# Edits at the edge of a lyase: a minibinder against Virginiamycin B lyase

The target was Virginiamycin B lyase from Peribacillus, possibly a single domain of it.

Target sequence: MGIKIDEYELLDIDSGPYGITDGKDGALWFTQHKANQIGRMTVNGEATHFVVPTPNAGVLSIISTTQADVWFTENRANKIGKLTVTGEIIEYTLPSPNSAPFGITEGHDEDIWFTEMNGNRIGLNFTIR

Starting minibinder, the first parent: SIEYDVGFDDERRVAFVTVRDDDGYVSYHQRRPDADGVARFYVAVQTKKKASLVIITAELPKS

The predicted pose of the binder on its target:
Amino acid sequence: MGIKIDEYELLDIDSGPYGITDGKDGALWFTQHKANQIGRMTVNGEATHFVVPTPNAGVLSIISTTQADVWFTENRANKIGKLTVTGEIIEYTLPSPNSAPFGITEGHDEDIWFTEMNGNRIGLNFTIR
Amino acid sequence: SIEYDVGFDDERRVAFVTVRDDDGYVSYHQRRPDADGVARFYVAVQTKKKASLVIITAELPKS
């Protein structure tokens, strides 16, 4: 078994990278929960950052969908975020308050599914289907 | 320092990695290899001294 490890250091050591996924555009997409940003890193190490409109949103999990949109959870803000292929962030407020969305995935019909932590616990809960 | 333990479950055809940092945090990741026998893991690392994106590529023996 061959193993290769490539590390790409971020300039902001306190940005809080958490969620990461491979995008359909060939780049890596990641959340930076301390910086309240969504990051995009090319294979050449070029980084772009997108500020989440809701401050202190608590961005955690992130996916790239079949349609190449990027979706992420806003755990503290009680929202689901969508970053479109044009670079626009659209936020969806969850109907139940304080749902604390955490894990996120694309379902069979291209529906977006997410888990709700309920309360103030920070736990790792990945649901990959 | 960060320790990476990479393995493969041959019966399930699933690759996995355990990531341990100096602060005692541990994460576990699983992926099935693609048609070429390659499994890639994308890990965000945040310690007191650095923040990084890490790509771990495992090339498995041909089945």
């Amino acid at each position: 078994m061959g193993i290769k490890i490539d590390e790409y250091e971020l300039l902001d050591i306190d940005s809080g990278p958490y969620g990461i996924t491979d995008g359909k555009d060939g780049a890596l997409w990641f959340t930076q929960h301390k910086a309240n940003q969504i990051g995009r890193m090319t294979v050449n190490g070029e980084a772009t950052h997108f500020v989440v409109p809701t401050p202190n949103a608590g961005v955690l999990s992130i996916i790239s969908t079949t349609q190449a949109d990027v979706w992420f959870t806003e755990n503290r803000a009680n929202k689901i975020g969508k970053l479109t292929v044009t670079g626009e962030i659209i936020e969806y407020t969850l109907p139940s308050p304080n749902s604390a969305p955490f894990g996120i995935t694309e379902g069979h019909d291209e529906d977006i599914w997410f888990t709700e932590m309920n309360g103030n616990r920070i736990g790792l809960n990945f649901t990959i289907r | 320092s960060i320790e990476y333990d990479v393995g493969f479950d041959d019966e399930r055809r699933v690759a996995f990695v355990t990531v341990r940092d100096d602060d005692g945090y541990v994460s576990y990741h699983q992926r099935r290899p693609d048609a070429d026998g390659v499994a890639r893991f994308y890990v965000a690392v945040q310690t007191k001294k650095k923040a990084s994106l890490v790509i771990i590529t495992a090339e498995l023996p041909k089945s």

Everything reported here, structures and outcomes alike, was computed; nothing was measured in an assay.

## L53N and L60R

The first variant changed two leucines on the binder's last strand, strand 5. Leu53 sat against the target's Leu10, Ile20, Phe30 and Met41, and its backbone hydrogen-bonded to Tyr8. Leu60, near the strand's end, touched the target's Met1. The substitutions were L53N and L60R.

Together they appeared strongly detrimental to predicted binding, so the parent stayed. Asn53 kept the backbone bond but lost Leu10 and Met41, and Arg60 found no steady partner. A likely reason is that polar and charged groups had replaced greasy ones on an oily surface, though the pair can't be separated.

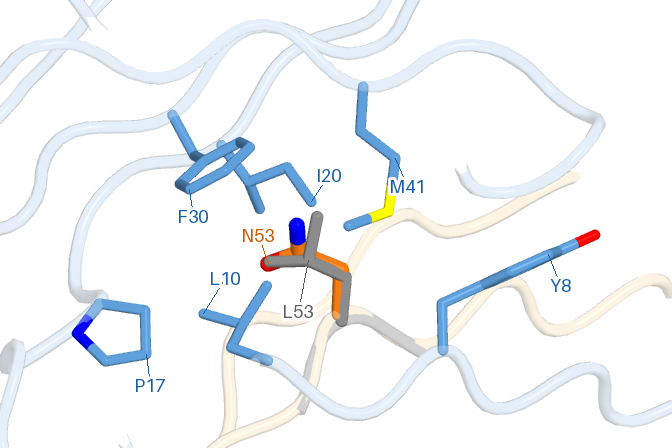
Close-up of L53N with the target's Tyr8, Leu10, Ile20, Phe30 and Met41; the old side chain is gray, the new one orange and the target blue. These views use one predicted model apiece and draw its polar contacts as dashes; the text follows the consensus of the predictions, so the two can differ.

## Y42F and A51I

Next came Tyr42, on strand 4, which lay against the target's Ile20, Asp22 and Leu28, and Ala51, at the start of strand 5, which nestled among Leu10, Ile13 and Pro17 while its backbone bonded to Leu10. The substitutions were Y42F and A51I.

The pair left the binder's predicted hold on the target much looser than the parent's, and neither change was kept. The model gave no trustworthy placement, so there were no new contacts to read. Extra bulk at 51 may have been too much for a snug site, but losing tyrosine's hydroxyl could also have mattered.

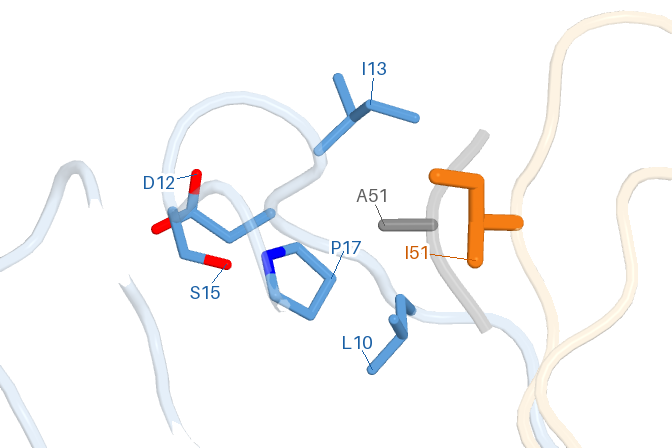
Close-up of A51I with the target's Leu10, Asp12, Ile13, Ser15 and Pro17.

## I55V and E59R

Two more strand 5 positions followed. Ile55 touched the target's Tyr8 and Leu28, and its backbone bonded to Asp6. Glu59 met the target only through a backbone bond to Gly2. The substitutions were I55V and E59R.

Engineered into the parent, the pair was predicted to tighten binding to the target, by a clear margin. Both changes were carried forward. Both backbone bonds survived; Val55 kept Leu28 but gave up Tyr8. The listed contacts don't explain the gain, though the slimmer valine may simply have fitted better.

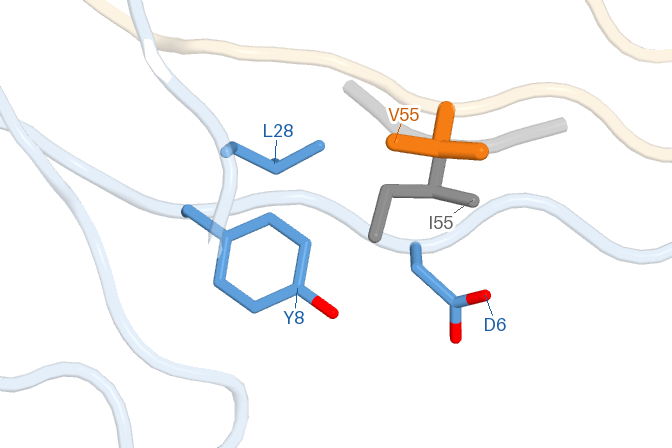
Close-up of I55V with the target's Asp6, Tyr8 and Leu28.

## F8V and V54K

Phe8, on strand 1, only grazed the target's Met1. Val54, on strand 5, made light contact with Ile5, Asp6 and Glu7. The substitutions were F8V and V54K.

The pair appeared strongly detrimental to predicted binding, and the parent stood. This was instructive, because Lys54 did lie against Glu7, its opposite in charge. Elsewhere, though, the binder's Tyr4 lost Ile5 and Leu60 lost Met1. One favorable charge pairing apparently didn't make up for weaker greasy contact nearby, whichever edit caused it.

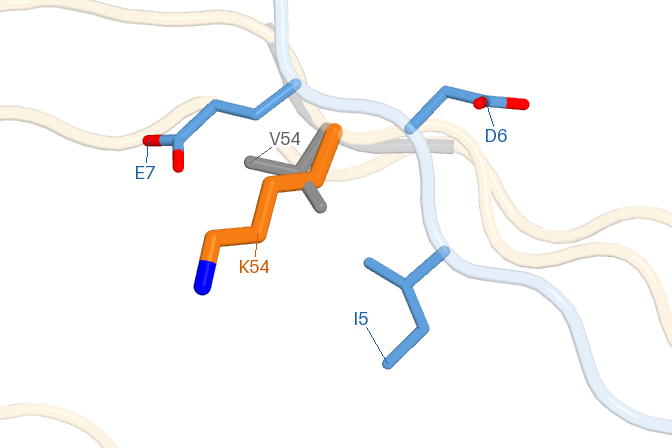
Close-up of V54K with the target's Ile5, Asp6 and Glu7.

## Y42P and R59S

Tyr42 came up again, still against the target's Ile20, Asp22 and Leu28, along with the new Arg59, whose backbone bonded to Gly2. The substitutions were Y42P and R59S.

They left the binder's predicted hold about as it was in the parent, which was retained. Pro42 kept only Ile20, while Ser59 kept the backbone bond. The binder's Arg40 formed a salt bridge with the target's Asp22, and that new charge pairing may have offset the lost tyrosine contacts.

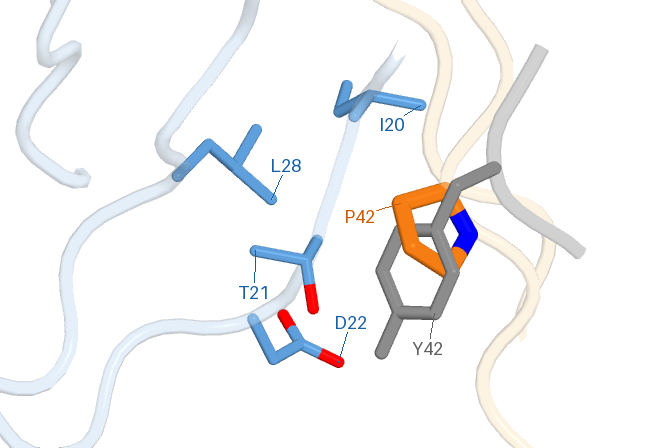
Close-up of Y42P with the target's Ile20, Thr21, Asp22 and Leu28.

## V45I and L60Y

Val45, on strand 4, just brushed the target's Pro17. Leu60 still covered Met1. The substitutions were V45I and L60Y.

Engineered into the parent, the pair was predicted to preserve binding to the target, with no real difference either way. The parent stayed. Ile45 brushed Pro17 as before, and Tyr60 still covered Met1. An aromatic ring can meet a methionine much as leucine does, which would fit the flat result.

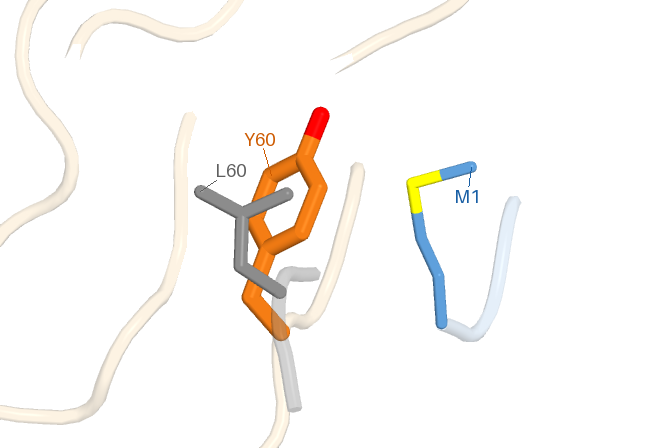
Close-up of L60Y with the target's Met1.

## Y42E and A44M

Here Tyr42 changed alongside its strand 4 neighbor Ala44, which sat against the target's Pro17, Tyr18 and Ile20. The substitutions were Y42E and A44M.

Together they appeared strongly detrimental to predicted binding, and neither was adopted. The model offered no reliable pose. Glutamate at 42 would bring negative charge toward the target's Asp22, a plausible source of repulsion, but the larger residue at 44 was an equal suspect.

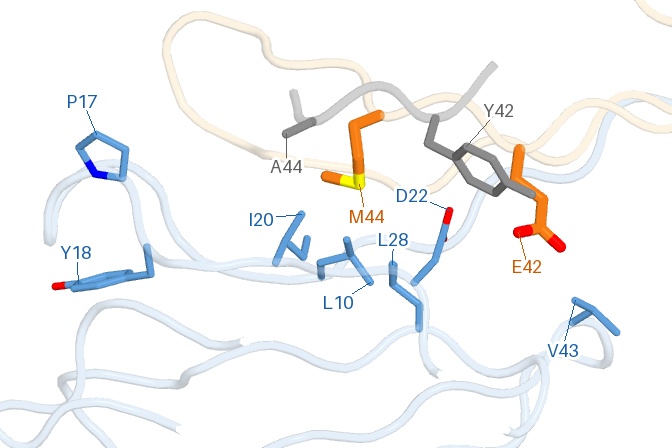
Close-up of Y42E and A44M with the target's Pro17, Tyr18, Ile20, Asp22 and Leu28.

## G7R and R59E

Gly7, on strand 1, barely reached the target's Met1, and Arg59 held Gly2 through its backbone. The substitutions were G7R and R59E.

This pair left the binder's predicted hold essentially as it was, so the parent remained. Arg7 settled on nothing steady. Glu59 kept the backbone bond and also lay against Gly2. Reversing the charge at 59 made little visible difference, perhaps because the backbone does the work there.

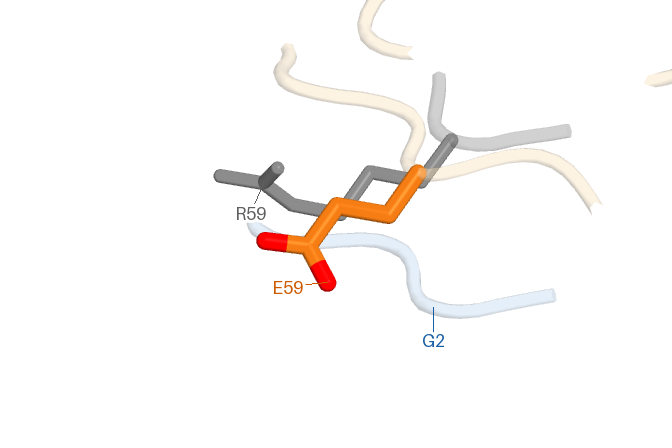
Close-up of R59E with the target's Gly2.

## S52L and T57I

Ser52, on strand 5, hydrogen-bonded to the target's Glu7. Thr57, further along, bonded to Lys4 through its backbone. The substitutions were S52L and T57I.

Engineered into the parent, they were predicted to preserve binding to the target, and the parent was kept. Leu52 moved onto Glu9, while Ile57 kept its backbone bond. The binder's Lys50 lost its salt bridge with Glu7, but Tyr4 gained a hydrogen bond to that same glutamate. One polar contact may have stood in for another.

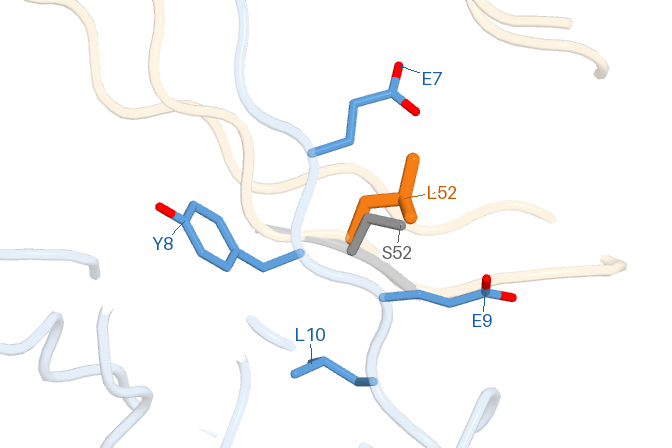
Close-up of S52L with the target's Glu7, Tyr8, Glu9 and Leu10.

## A44M and L53F

Ala44 returned, against Pro17, Tyr18 and Ile20, this time with Leu53, which now reached the target's Leu10, Ile20, Leu28, Phe30 and Met41. The substitutions were A44M and L53F.

The pair appeared strongly detrimental to predicted binding, leaving the parent in place. No pose could be trusted. Both new side chains were greasy, so polarity was not the obvious problem; size was the likelier one.

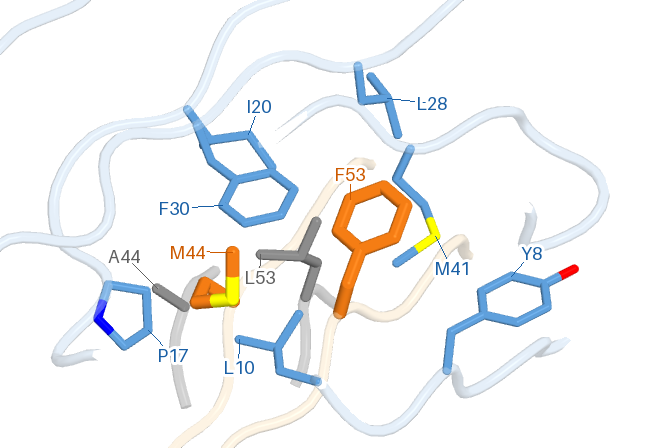
Close-up of A44M and L53F with the target's Tyr8, Leu10, Pro17, Ile20, Leu28, Phe30 and Met41.

## S52N and V55S

Ser52, bonded to Glu7, was paired with Val55, which touched the target's Leu28 and bonded to Asp6 through its backbone. The substitutions were S52N and V55S.

They left the binder's predicted hold plainly looser than the parent's, and were dropped. Asn52 shifted to Glu9, and Lys50 again lost its salt bridge with Glu7. Ser55 kept the backbone bond but lost Leu28. The S52L variant had lost that same salt bridge without a penalty, so the missing greasy contact at 55 was the better suspect, though not a proven one.

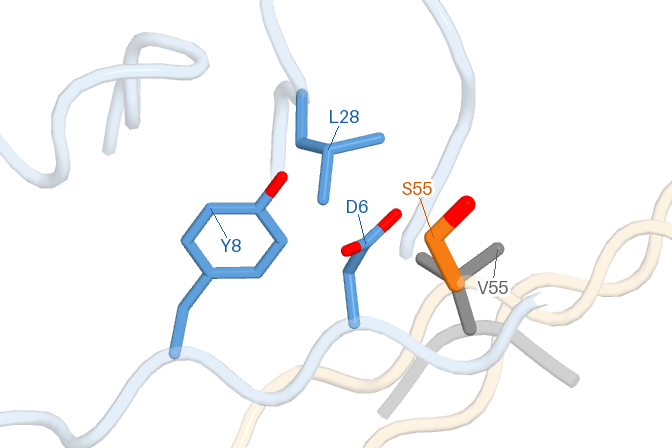
Close-up of V55S with the target's Asp6, Tyr8 and Leu28.

## A51G and L60Y

Ala51 still sat among the target's Leu10, Ile13 and Pro17, and Leu60 still covered Met1. The substitutions were A51G and L60Y.

Engineered into the parent, the pair was predicted to loosen binding to the target severely, and the parent held. Tyr60 kept Met1. Gly51 kept its backbone bond but lost all side-chain contact, and the binder's Gln46 let go of Ile13 and Pro17. L60Y had been harmless beside V45I, so suspicion leaned toward glycine, which has no side chain to fill the site.

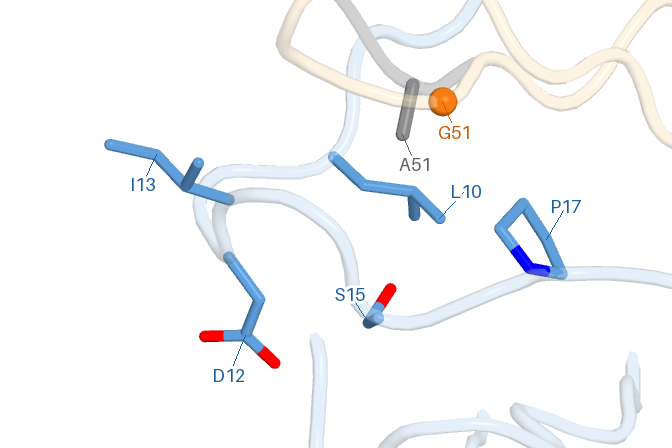
Close-up of A51G with the target's Leu10, Asp12, Ile13, Ser15 and Pro17.

## L53N and R59A

L53N came back on the newer parent, where Leu53 met Leu10, Ile20, Leu28, Phe30 and Met41. Its partner was R59A, at the residue whose backbone held the target's Gly2.

The two appeared strongly detrimental to predicted binding, and the parent was unchanged. The pose was not dependable. Asparagine had now fared badly in two different pairings, which fits a polar group sitting poorly in a greasy pocket.

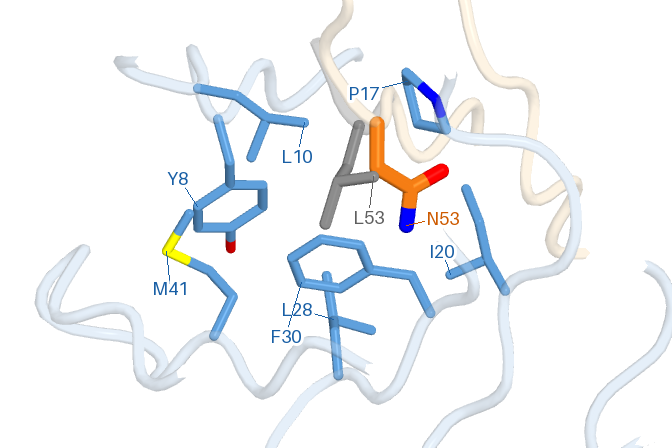
Close-up of L53N, laid onto the earlier design's pose, with the target's Tyr8, Leu10, Ile20, Leu28, Phe30 and Met41.

## V45I and L60V

Val45, grazing Pro17, and Leu60, on Met1, were changed together once more. The substitutions were V45I and L60V.

They left the binder's predicted hold on the target tighter than the parent's, a clear gain, and both were carried forward. Ile45 still grazed Pro17 and Val60 still covered Met1, so the contacts don't explain the improvement. Compared with the earlier V45I and L60Y variant, valine was favored over tyrosine at 60. What V45I did alone remained unknown.

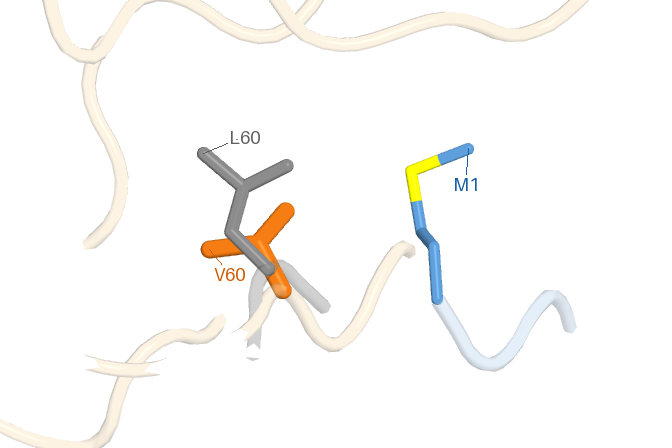
Close-up of L60V with the target's Met1.

## A44F and S52W

Ala44 touched the target's Pro17, Tyr18 and Ile20, and Ser52 hydrogen-bonded to Glu7. Both received large aromatics: A44F and S52W.

Engineered into the parent, the pair was predicted to loosen binding to the target by a wide margin, and the parent remained. Phe44 gained Phe30 but lost Tyr18, and Trp52 lay on Tyr8 and Glu9. Meanwhile Tyr42 lost Asp22 and Gln46 lost Pro17. The bulky rings had probably disturbed their neighbors.

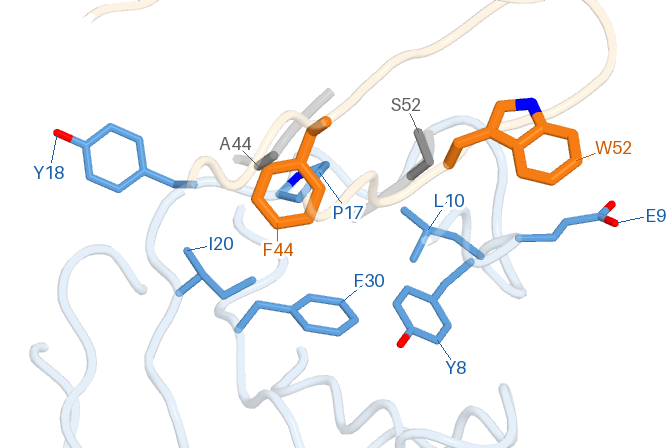
Close-up of A44F and S52W with the target's Tyr8, Glu9, Pro17, Tyr18, Ile20 and Phe30.

## A58V and R59S

Near the end of strand 5, Ala58 brushed the target's Gly2, and Arg59 held that same glycine through its backbone. The substitutions were A58V and R59S.

They appeared inconsequential for predicted binding, and the parent was kept. Val58 picked up contact with Met1, and Ser59 preserved the backbone bond. A little more greasy surface at this edge seemingly added nothing decisive.

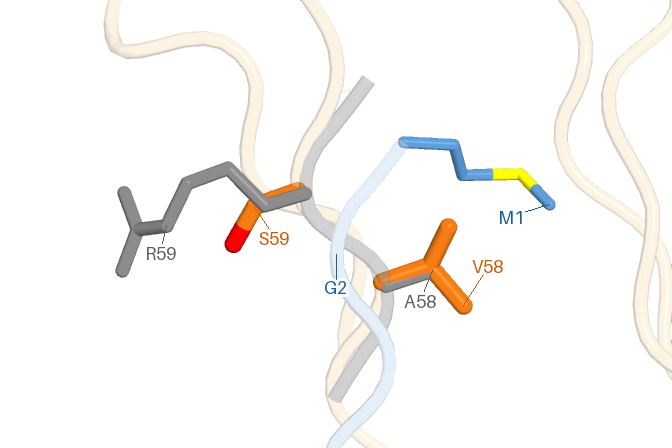
Close-up of A58V and R59S with the target's Met1 and Gly2.

## A44L and A51M

Finally, both interface alanines changed at once: Ala44, against Pro17, Tyr18 and Ile20, and Ala51, against Leu10, Ile13 and Pro17. The substitutions were A44L and A51M.

The pair left the binder's predicted hold far looser than the parent's, and was set aside. No credible pose emerged. Two longer side chains had probably crowded sites that alanine filled neatly.

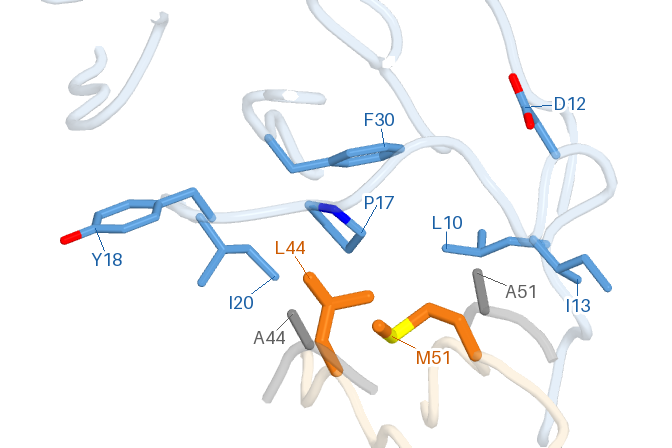
Close-up of A44L and A51M with the target's Leu10, Ile13, Pro17, Tyr18, Ile20 and Phe30.

## The design that remained

The overall best was the parent carrying I55V, E59R, V45I and L60V. It was predicted to bind far better than the starting design, with a confidently modelled interface.

Final design: SIEYDVGFDDERRVAFVTVRDDDGYVSYHQRRPDADGVARFYVAIQTKKKASLVVITARVPKS

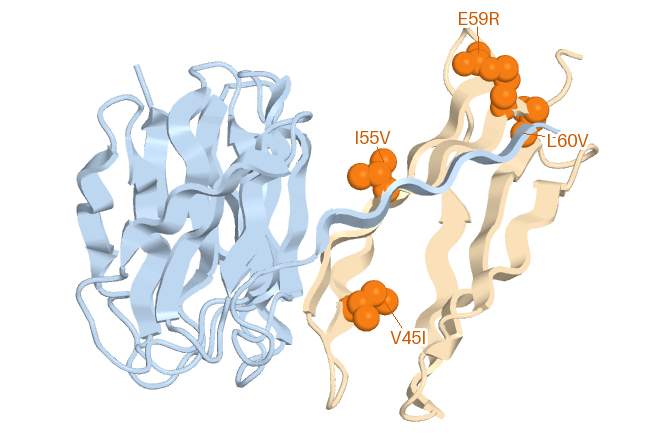
The whole final complex, with the target pale blue, the binder pale orange and the side chains that differ from the start shown as orange spheres.

## What this target wants from a binder

The predictions favored a strand 5 that lines up along the target's first strand, bonding backbone to backbone from Leu10 down to Gly2, with mostly small or greasy side chains at the contact points.

Position 53 wanted leucine: asparagine twice, and phenylalanine once, came with large losses. Positions 44 and 51 favored alanine. Every larger residue tried at either one, and glycine at 51, fell in a badly weakened pair, though never alone. Position 55 favored a modest greasy residue, valine in the best design, with serine suspect. Position 60 accepted leucine, valine or tyrosine over Met1, with valine favored beside Ile45; arginine there was doubtful.

Position 42 was less settled. Tyrosine stayed in the best design, and proline held level when Arg40 could pair with Asp22, while phenylalanine and glutamate appeared only in failing pairs. Position 52 tolerated leucine, so its bond to Glu7 looked replaceable. Position 59 worked mainly through its backbone, and arginine, serine and glutamate ranked much alike.

The things to avoid, on these predictions, were polar groups in the greasy pocket around Ile20 and Phe30, bulk where alanine fits, and trust in a single new charge pairing to rescue a weakened interface. Because the edits came in pairs, most of these lessons are leanings, best tested one substitution at a time.